Binder variants against an MmcQ/YjbR family protein

The target was an MmcQ/YjbR family DNA-binding protein from Bacillota.

Target sequence: MTESKTAGSMTRRELIEYCLTYPDAYEDYPFDERADVPGAWTVMRHGLNQKSFAFVYERDGLCVNLKCEPEQADFFRKVYAGVTPAYHMNKQHWNTVHLNSDVPWDELRDMIEHSYRLTMPKRGQ

Starting binder sequence: DRRIEALEAILRSPGRNPRSQLEQLRAREEEFGDDAMDIIDEIDPDFPGPNPLLIAIIRALIRRAREEEQ

Predicted complex (target, then binder):
């Protein structure tokens, strides 16, 4: 990964590989599609508690759904055109980040880390 | 398998109302894995009309149950 990579230039595999760098993270396909099928959803989970911290999928471009506190989620939707409510999910806590958008990679990375931490097992982790 | 029959009935519910489908799934949560219930807990219960994410997970649960019979 280059330091100047924008969110818009990141491939699906690169995004998943970044998520896999977090401790105890694994990729899962609970909706029965293989990773290389265009309609597949990749769910990034914690191994210990199996909680999901990212949903990676393609819908008019590469998307990732990330968990966030309601007030901060609302803030990001106001700041970035590329951040929208996660339509099928609890909109108070989940945003969709569109990778082909105005969201810079540094911000996306911070959002992923936040979602990861928010969904961690509380005891000893 | 009674679990498969229940899931198929939920999938075919008239109107495919997400709140009703979620309530039925939660009533039987002990029959499903924590990985499935994690996703179910994050679905919008007030989504207007059929929820594609919920329908996808119900279909995946049916597939999983059928594979366990094999």
């Amino acid at each position: 990964m280059t330091e100047s990579k924008t969110a818009g230039s990141m491939t699906r595999r690169e995004l998943i590989e970044y998520c896999l760098t977090y401790p105890d993270a694994y990729e899962d396909y609970p909706f029965d599609e293989r990773a290389d099928v265009p309609g597949a959803w990749t769910v990034m989970r914690h191994g210990l508690n199996q909680k999901s911290f990212a949903f990676v999928y393609e819908r008019d471009g590469l998307c990732v759904n990330l968990k966030c506190e309601p007030e901060q989620a609302d803030f990001f939707r106001k700041v970035y055109a590329g951040v929208t409510p996660a339509y099928h999910m609890n909109k108070q806590h989940w945003n969709t980040v569109h990778l082909n958008s105005d969201v810079p990679w540094d911000e996306l990375r911070d959002m992923i880390e936040h979602s990861y931490r928010l969904t961690m097992p509380k005891r000893g982790q | 398998d009674r679990r498969i029959e229940a899931l198929e009935a939920i999938l075919r519910s008239p109107g495919r109302n997400p709140r009703s489908q979620l309530e039925q799934l939660r009533a039987r949560e002990e029959e499903f894995g924590d990985d499935a219930m994690d996703i179910i807990d994050e679905i919008d219960p007030d989504f207007p009309g059929p929820n594609p994410l919920l329908i996808a997970i119900i279909r995946a649960l049916i597939r999983r149950a059928r594979e366990e019979e094999q």

All structures and outcomes described here were predicted by computation, and none was checked by experiment.

The first step was E42N, in binder helix 3. The glutamate had a salt bridge to target K67, a backbone hydrogen bond to N90, and both packing and a hydrogen bond with W94. Predicted affinity increased greatly, and the variant became the running best. Asparagine gave up the salt bridge but kept the rest, which suggests that a compact polar side chain suited this spot better than a longer, charged one.

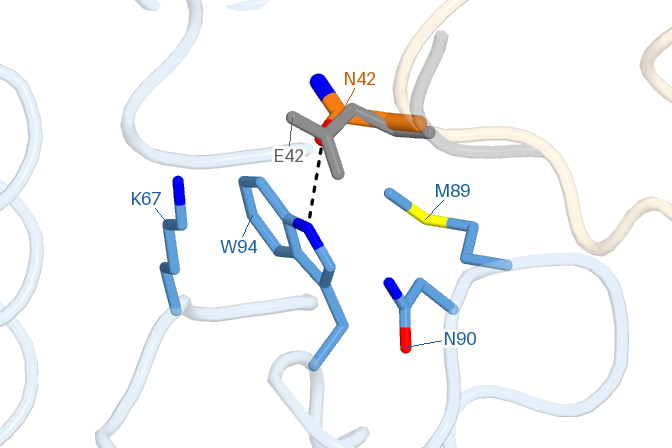
E42N beside target K67, M89, N90 and W94, with the old side chain in gray, the new one in orange and target residues in blue. The close-ups each come from a single predicted structure, whose polar contacts are dashed; only those that persist from model to model count as bonds in the text.

Next came L53W in helix 4, where the leucine rested against target F31, W41 and H88. The variant came out behind in the prediction. Tryptophan kept those partners, reached F55 and M89 and hydrogen-bonded to H88, while binder I39 gained contact with target F55. The added contacts do not explain the setback, though the bulky ring may have been awkward to accommodate.

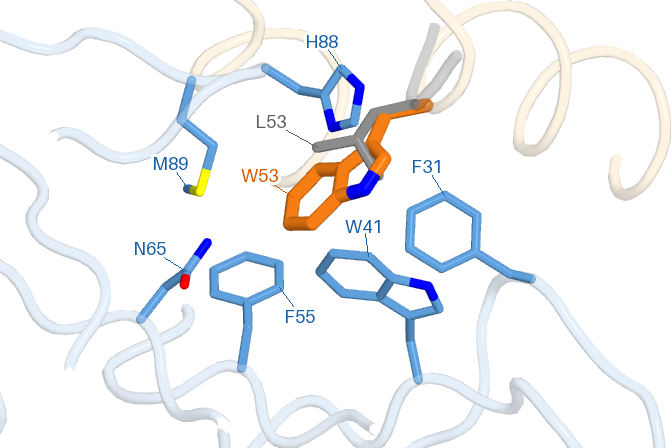
L53W among target F31, W41, F55, H88 and M89.

D44R changed a binder loop residue that formed a salt bridge with target K91, lay against M89 and shared a backbone hydrogen bond with H88. Predicted affinity decreased. Arginine preserved the H88 and M89 contacts and added a hydrogen bond to the backbone of target Y87, but it put a positive charge beside K91. Turning attraction into repulsion probably outweighed the new bond.

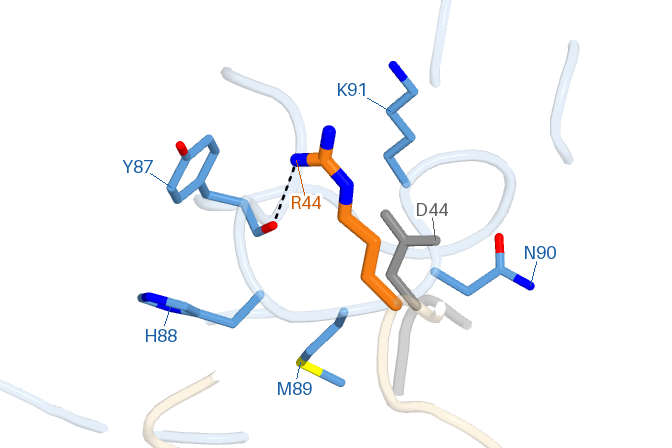
D44R alongside the target loop from Y87 to K91.

In helix 3, D38S replaced an aspartate that made a salt bridge to target R45, leaned on K51 and hydrogen-bonded to both the backbone and side chain of S52. The mutation was predicted to destabilize the complex severely. The binder could no longer be placed reliably, so there were no new contacts to interpret. A short, neutral serine presumably could not stand in for a carboxylate holding R45 and S52 at once.

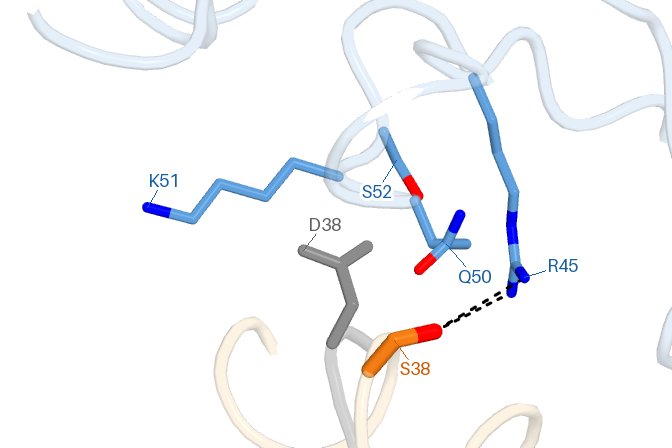
D38S with target R45, Q50, K51 and S52.

Q24E altered a glutamine in binder helix 2 that had no consistent contact with the target. Predicted affinity was essentially unchanged, and the mutation was not kept. The glutamate found no partner either, so its charge was probably too remote to matter.

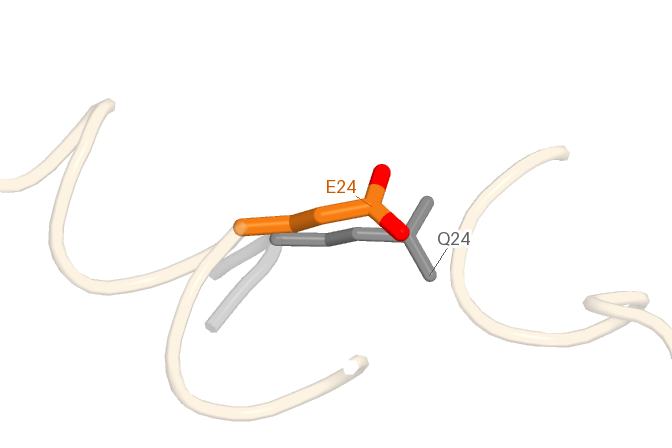
Q24E, with no target residue near enough to show.

D34A, in helix 3, removed an aspartate that sat against target Q50. This variant came out ahead in the prediction and became the running best, carrying E42N with it. Alanine only grazed Q50, so the contacts offer little explanation. It does favor a helix more than aspartate does, and it may have steadied this part of the binder or eased repulsion among the neighboring acidic residues.

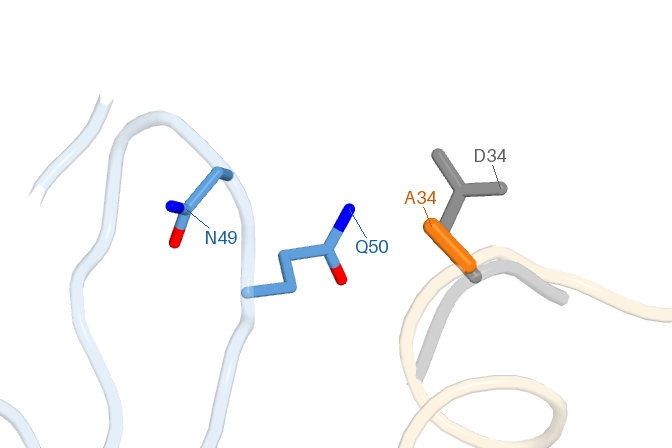
D34A next to target N49 and Q50.

The following step, N42Y, replaced the asparagine that bonded to the backbone of target N90 and both touched and hydrogen-bonded to W94. Predicted affinity decreased sharply. No trustworthy arrangement of the complex emerged, but a reasonable inference is that tyrosine was too large for the space beside W94.

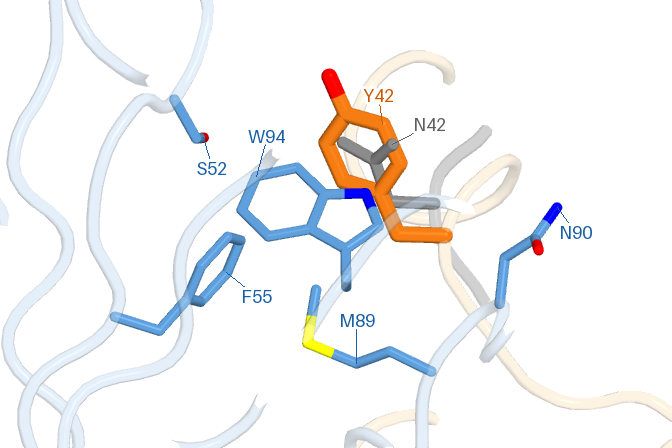
N42Y with target S52, F55, M89, N90 and W94.

D38R reversed the charge of the binder aspartate that engaged target R45, K51 and S52. It came out far behind the running best in the prediction, and the binder's position was left uncertain. Arginine would bring a positive charge toward R45 and K51, and its side chain cannot accept hydrogen bonds as a carboxylate does, which likely undid the pairing there.

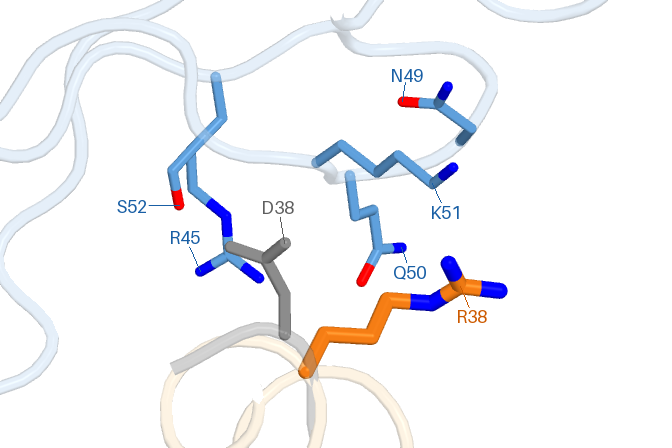
D38R near target R45, Q50, K51 and S52.

N51R changed a binder loop asparagine that hydrogen-bonded to the backbone of target H88. The prediction was a strongly destabilized complex, with no dependable binding geometry. A bond to the main chain demands a particular distance and angle, which the much longer arginine may have been unable to meet.

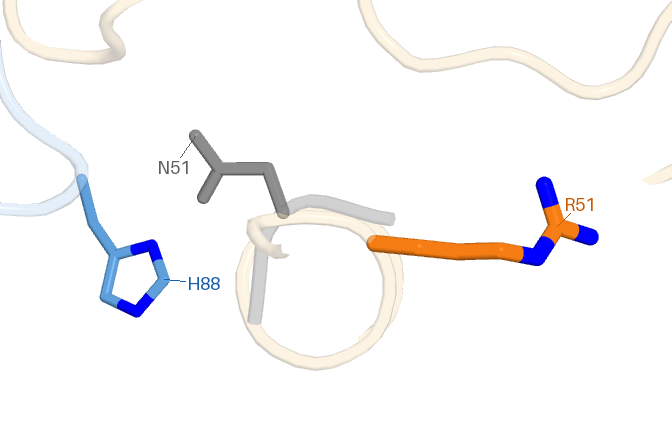
N51R beside target H88.

Back in helix 2, E29R replaced a glutamate with no lasting target contact. The variant came out level in the prediction, and the running best stood. Arginine also stayed clear of the target. Elsewhere, a close approach between the like charges of binder E67 and target E33 disappeared, without evident benefit.

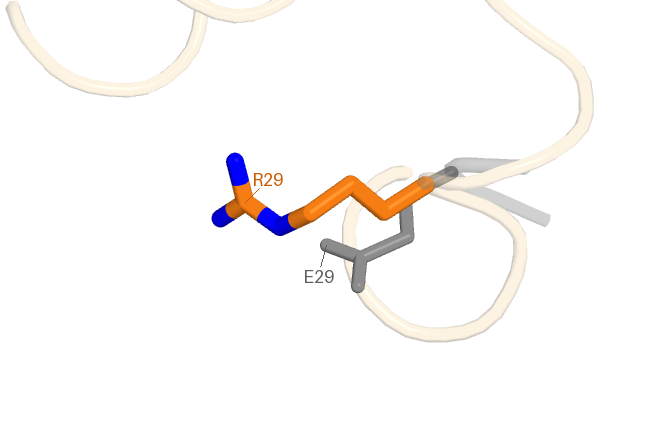
E29R, with no target residue close enough to be drawn.

I57F, in helix 4, exchanged an isoleucine that lay against target F31. The mutation was predicted to stabilize the complex, and it joined E42N and D34A in the running best. Phenylalanine stayed on F31, and binder A60 now met that ring too. Binder L53 lost contact with target M89, and binder R63 lost its salt bridge to target E33, so fuller nonpolar coverage of F31 seems to have been worth more than either.

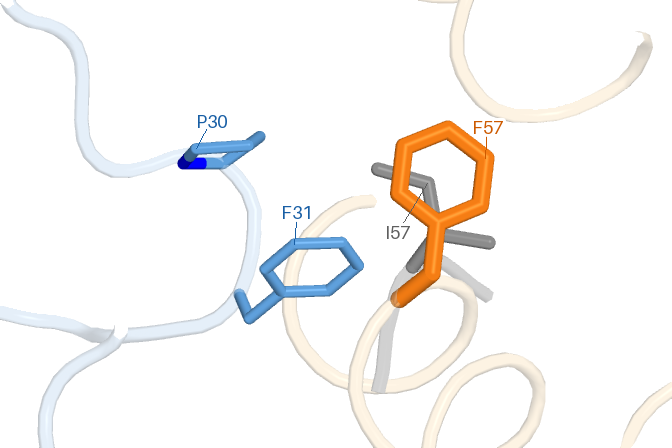
I57F with target P30 and F31.

D35Q changed a helix 3 aspartate that sat near the like charge of target D28, touched Q50 and hydrogen-bonded through its backbone to R45. Predicted affinity hardly moved, and the aspartate was retained. Glutamine kept the backbone bond and the Q50 contact, removed the charge conflict, packed against R45 and hydrogen-bonded to target Y26. Perhaps the backbone bond, available to either residue, was what mattered here.

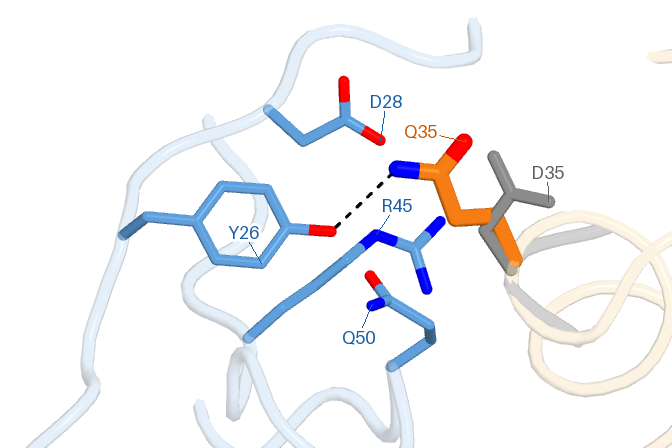
D35Q among target Y26, D28, R45 and Q50.

One turn along the helix, I39E replaced an isoleucine nestled against target P30, F31 and F55. A large decrease in predicted affinity followed. Glutamate still touched F55 and gained a salt bridge to target R45 and a hydrogen bond to S52, but it left P30 and F31, and binder D35 lost its backbone bond to R45. The new polar contacts probably could not repay the lost packing and the cost of putting a charge in a nonpolar patch.

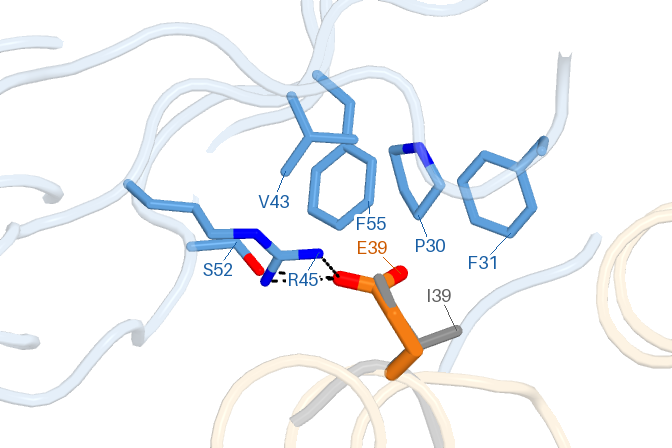
I39E with target P30, F31, R45, S52 and F55.

I39N substituted the same isoleucine on target P30, F31 and F55. This variant came out behind the running best in the prediction. Asparagine held on to P30 and F31 and hydrogen-bonded to target R45, but lost F55. Nearby, binder D35 traded its backbone bond with R45 for packing, binder N42 gained a hydrogen bond to target S52, and binder D44 stopped packing against target H88. The patch appeared to prefer a hydrocarbon, with a neutral amide costing less than a charge.

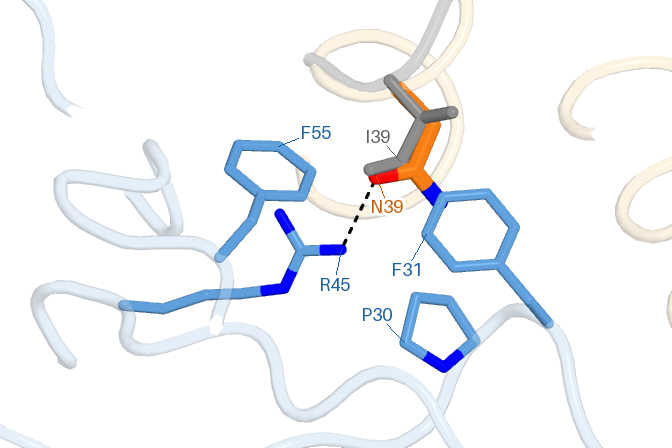
I39N with target P30, F31, R45 and F55.

F47A took away a binder loop ring that rested on target Y87 and H88. The prediction showed no appreciable change in stability, and the mutation was not carried forward. Alanine made no regular target contact, while binder R64 picked up a hydrogen bond to the backbone of target D32. Either the ring had contributed little or the new bond offset its loss.

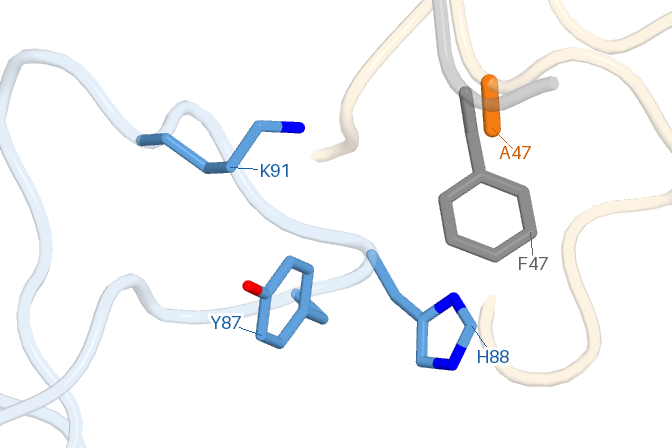
F47A near target Y87, H88 and K91.

N42F returned to the binder asparagine that engaged target W94 and the N90 backbone. It was predicted to destabilize the complex greatly. Phenylalanine kept the backbone bond but lay against target F55 and M89, giving up both the packing and the hydrogen bond with W94, and binder I39 lost its contact with F55. As with glutamate and tyrosine, a larger side chain seemed to fit less well than the small amide.

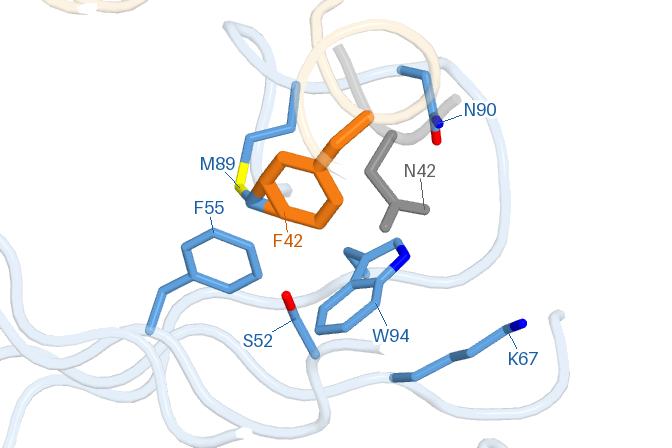
N42F among target F55, M89, N90 and W94.

D38I put a branched hydrocarbon in place of the binder aspartate that paired with target R45, bonded to S52 and touched K51. Predicted affinity decreased steeply. Isoleucine packed against target Q50 and K51 but had no link to R45 or S52. Among other shifts, binder I39 met R45 and binder N42 lost its hydrogen bond to target W94. Taken with serine and arginine, this pointed to a need for the carboxylate itself.

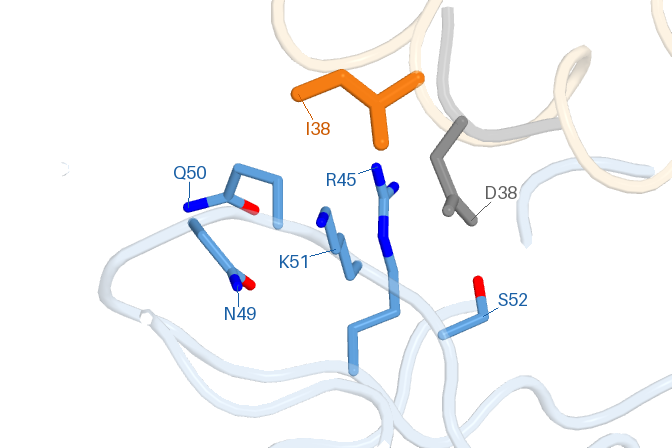
D38I beside target R45, Q50, K51 and S52.

F57V replaced the helix 4 phenylalanine that lay on target F31. The variant came out far behind in the prediction. Valine still reached F31, but binder A60 no longer did, and binder D44 and N51 stopped packing against target H88. Phenylalanine, isoleucine and valine thus ranked in order of size, suggesting that a broader nonpolar surface here helped seat the rest of the interface.

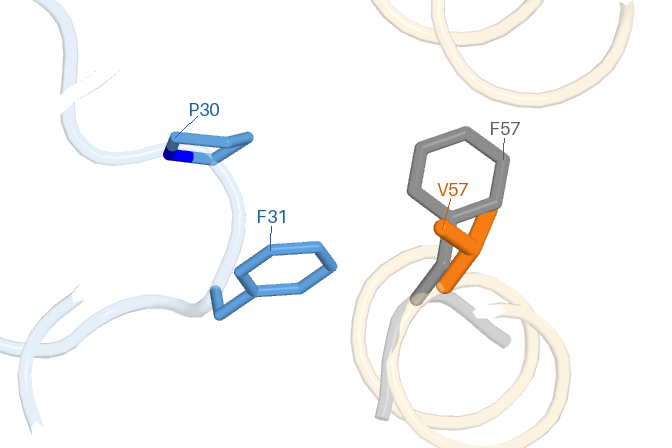
F57V with target P30 and F31.

The best design overall combined D34A, E42N and I57F. It came out far ahead of the starting binder in the prediction, and its interface was modelled with confidence.

Final binder sequence: DRRIEALEAILRSPGRNPRSQLEQLRAREEEFGADAMDIIDNIDPDFPGPNPLLIAFIRALIRRAREEEQ

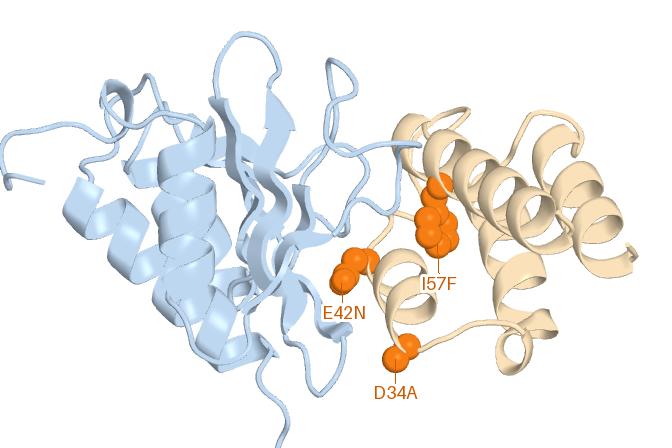
The whole final complex, with the target in pale blue, the binder in pale orange and the side chains that differ from the start as orange spheres.

Against this target, the predictions favored short polar anchors beside a nonpolar patch. The anchors were binder D38, whose carboxylate held target R45 and S52, and binder N42, whose small amide fitted against target W94. In the binder loop, the preference was for an acidic D44 facing target K91 and a compact N51 bonding to the backbone of target H88. The patch around target F31 was best served by hydrophobic binder residues of suitable size: isoleucine at 39, leucine over tryptophan at 53, and phenylalanine at 57, with A60 alongside. Alanine was preferred to aspartate at binder position 34, while positions 24, 29, 35 and 47 tolerated the mutations tried.

The predictions argued against giving up the binder's aspartate at 38, placing polar or charged residues at 39, using glutamate or an aromatic ring at 42, introducing arginine at 44 or 51, and shrinking the side chain at 57.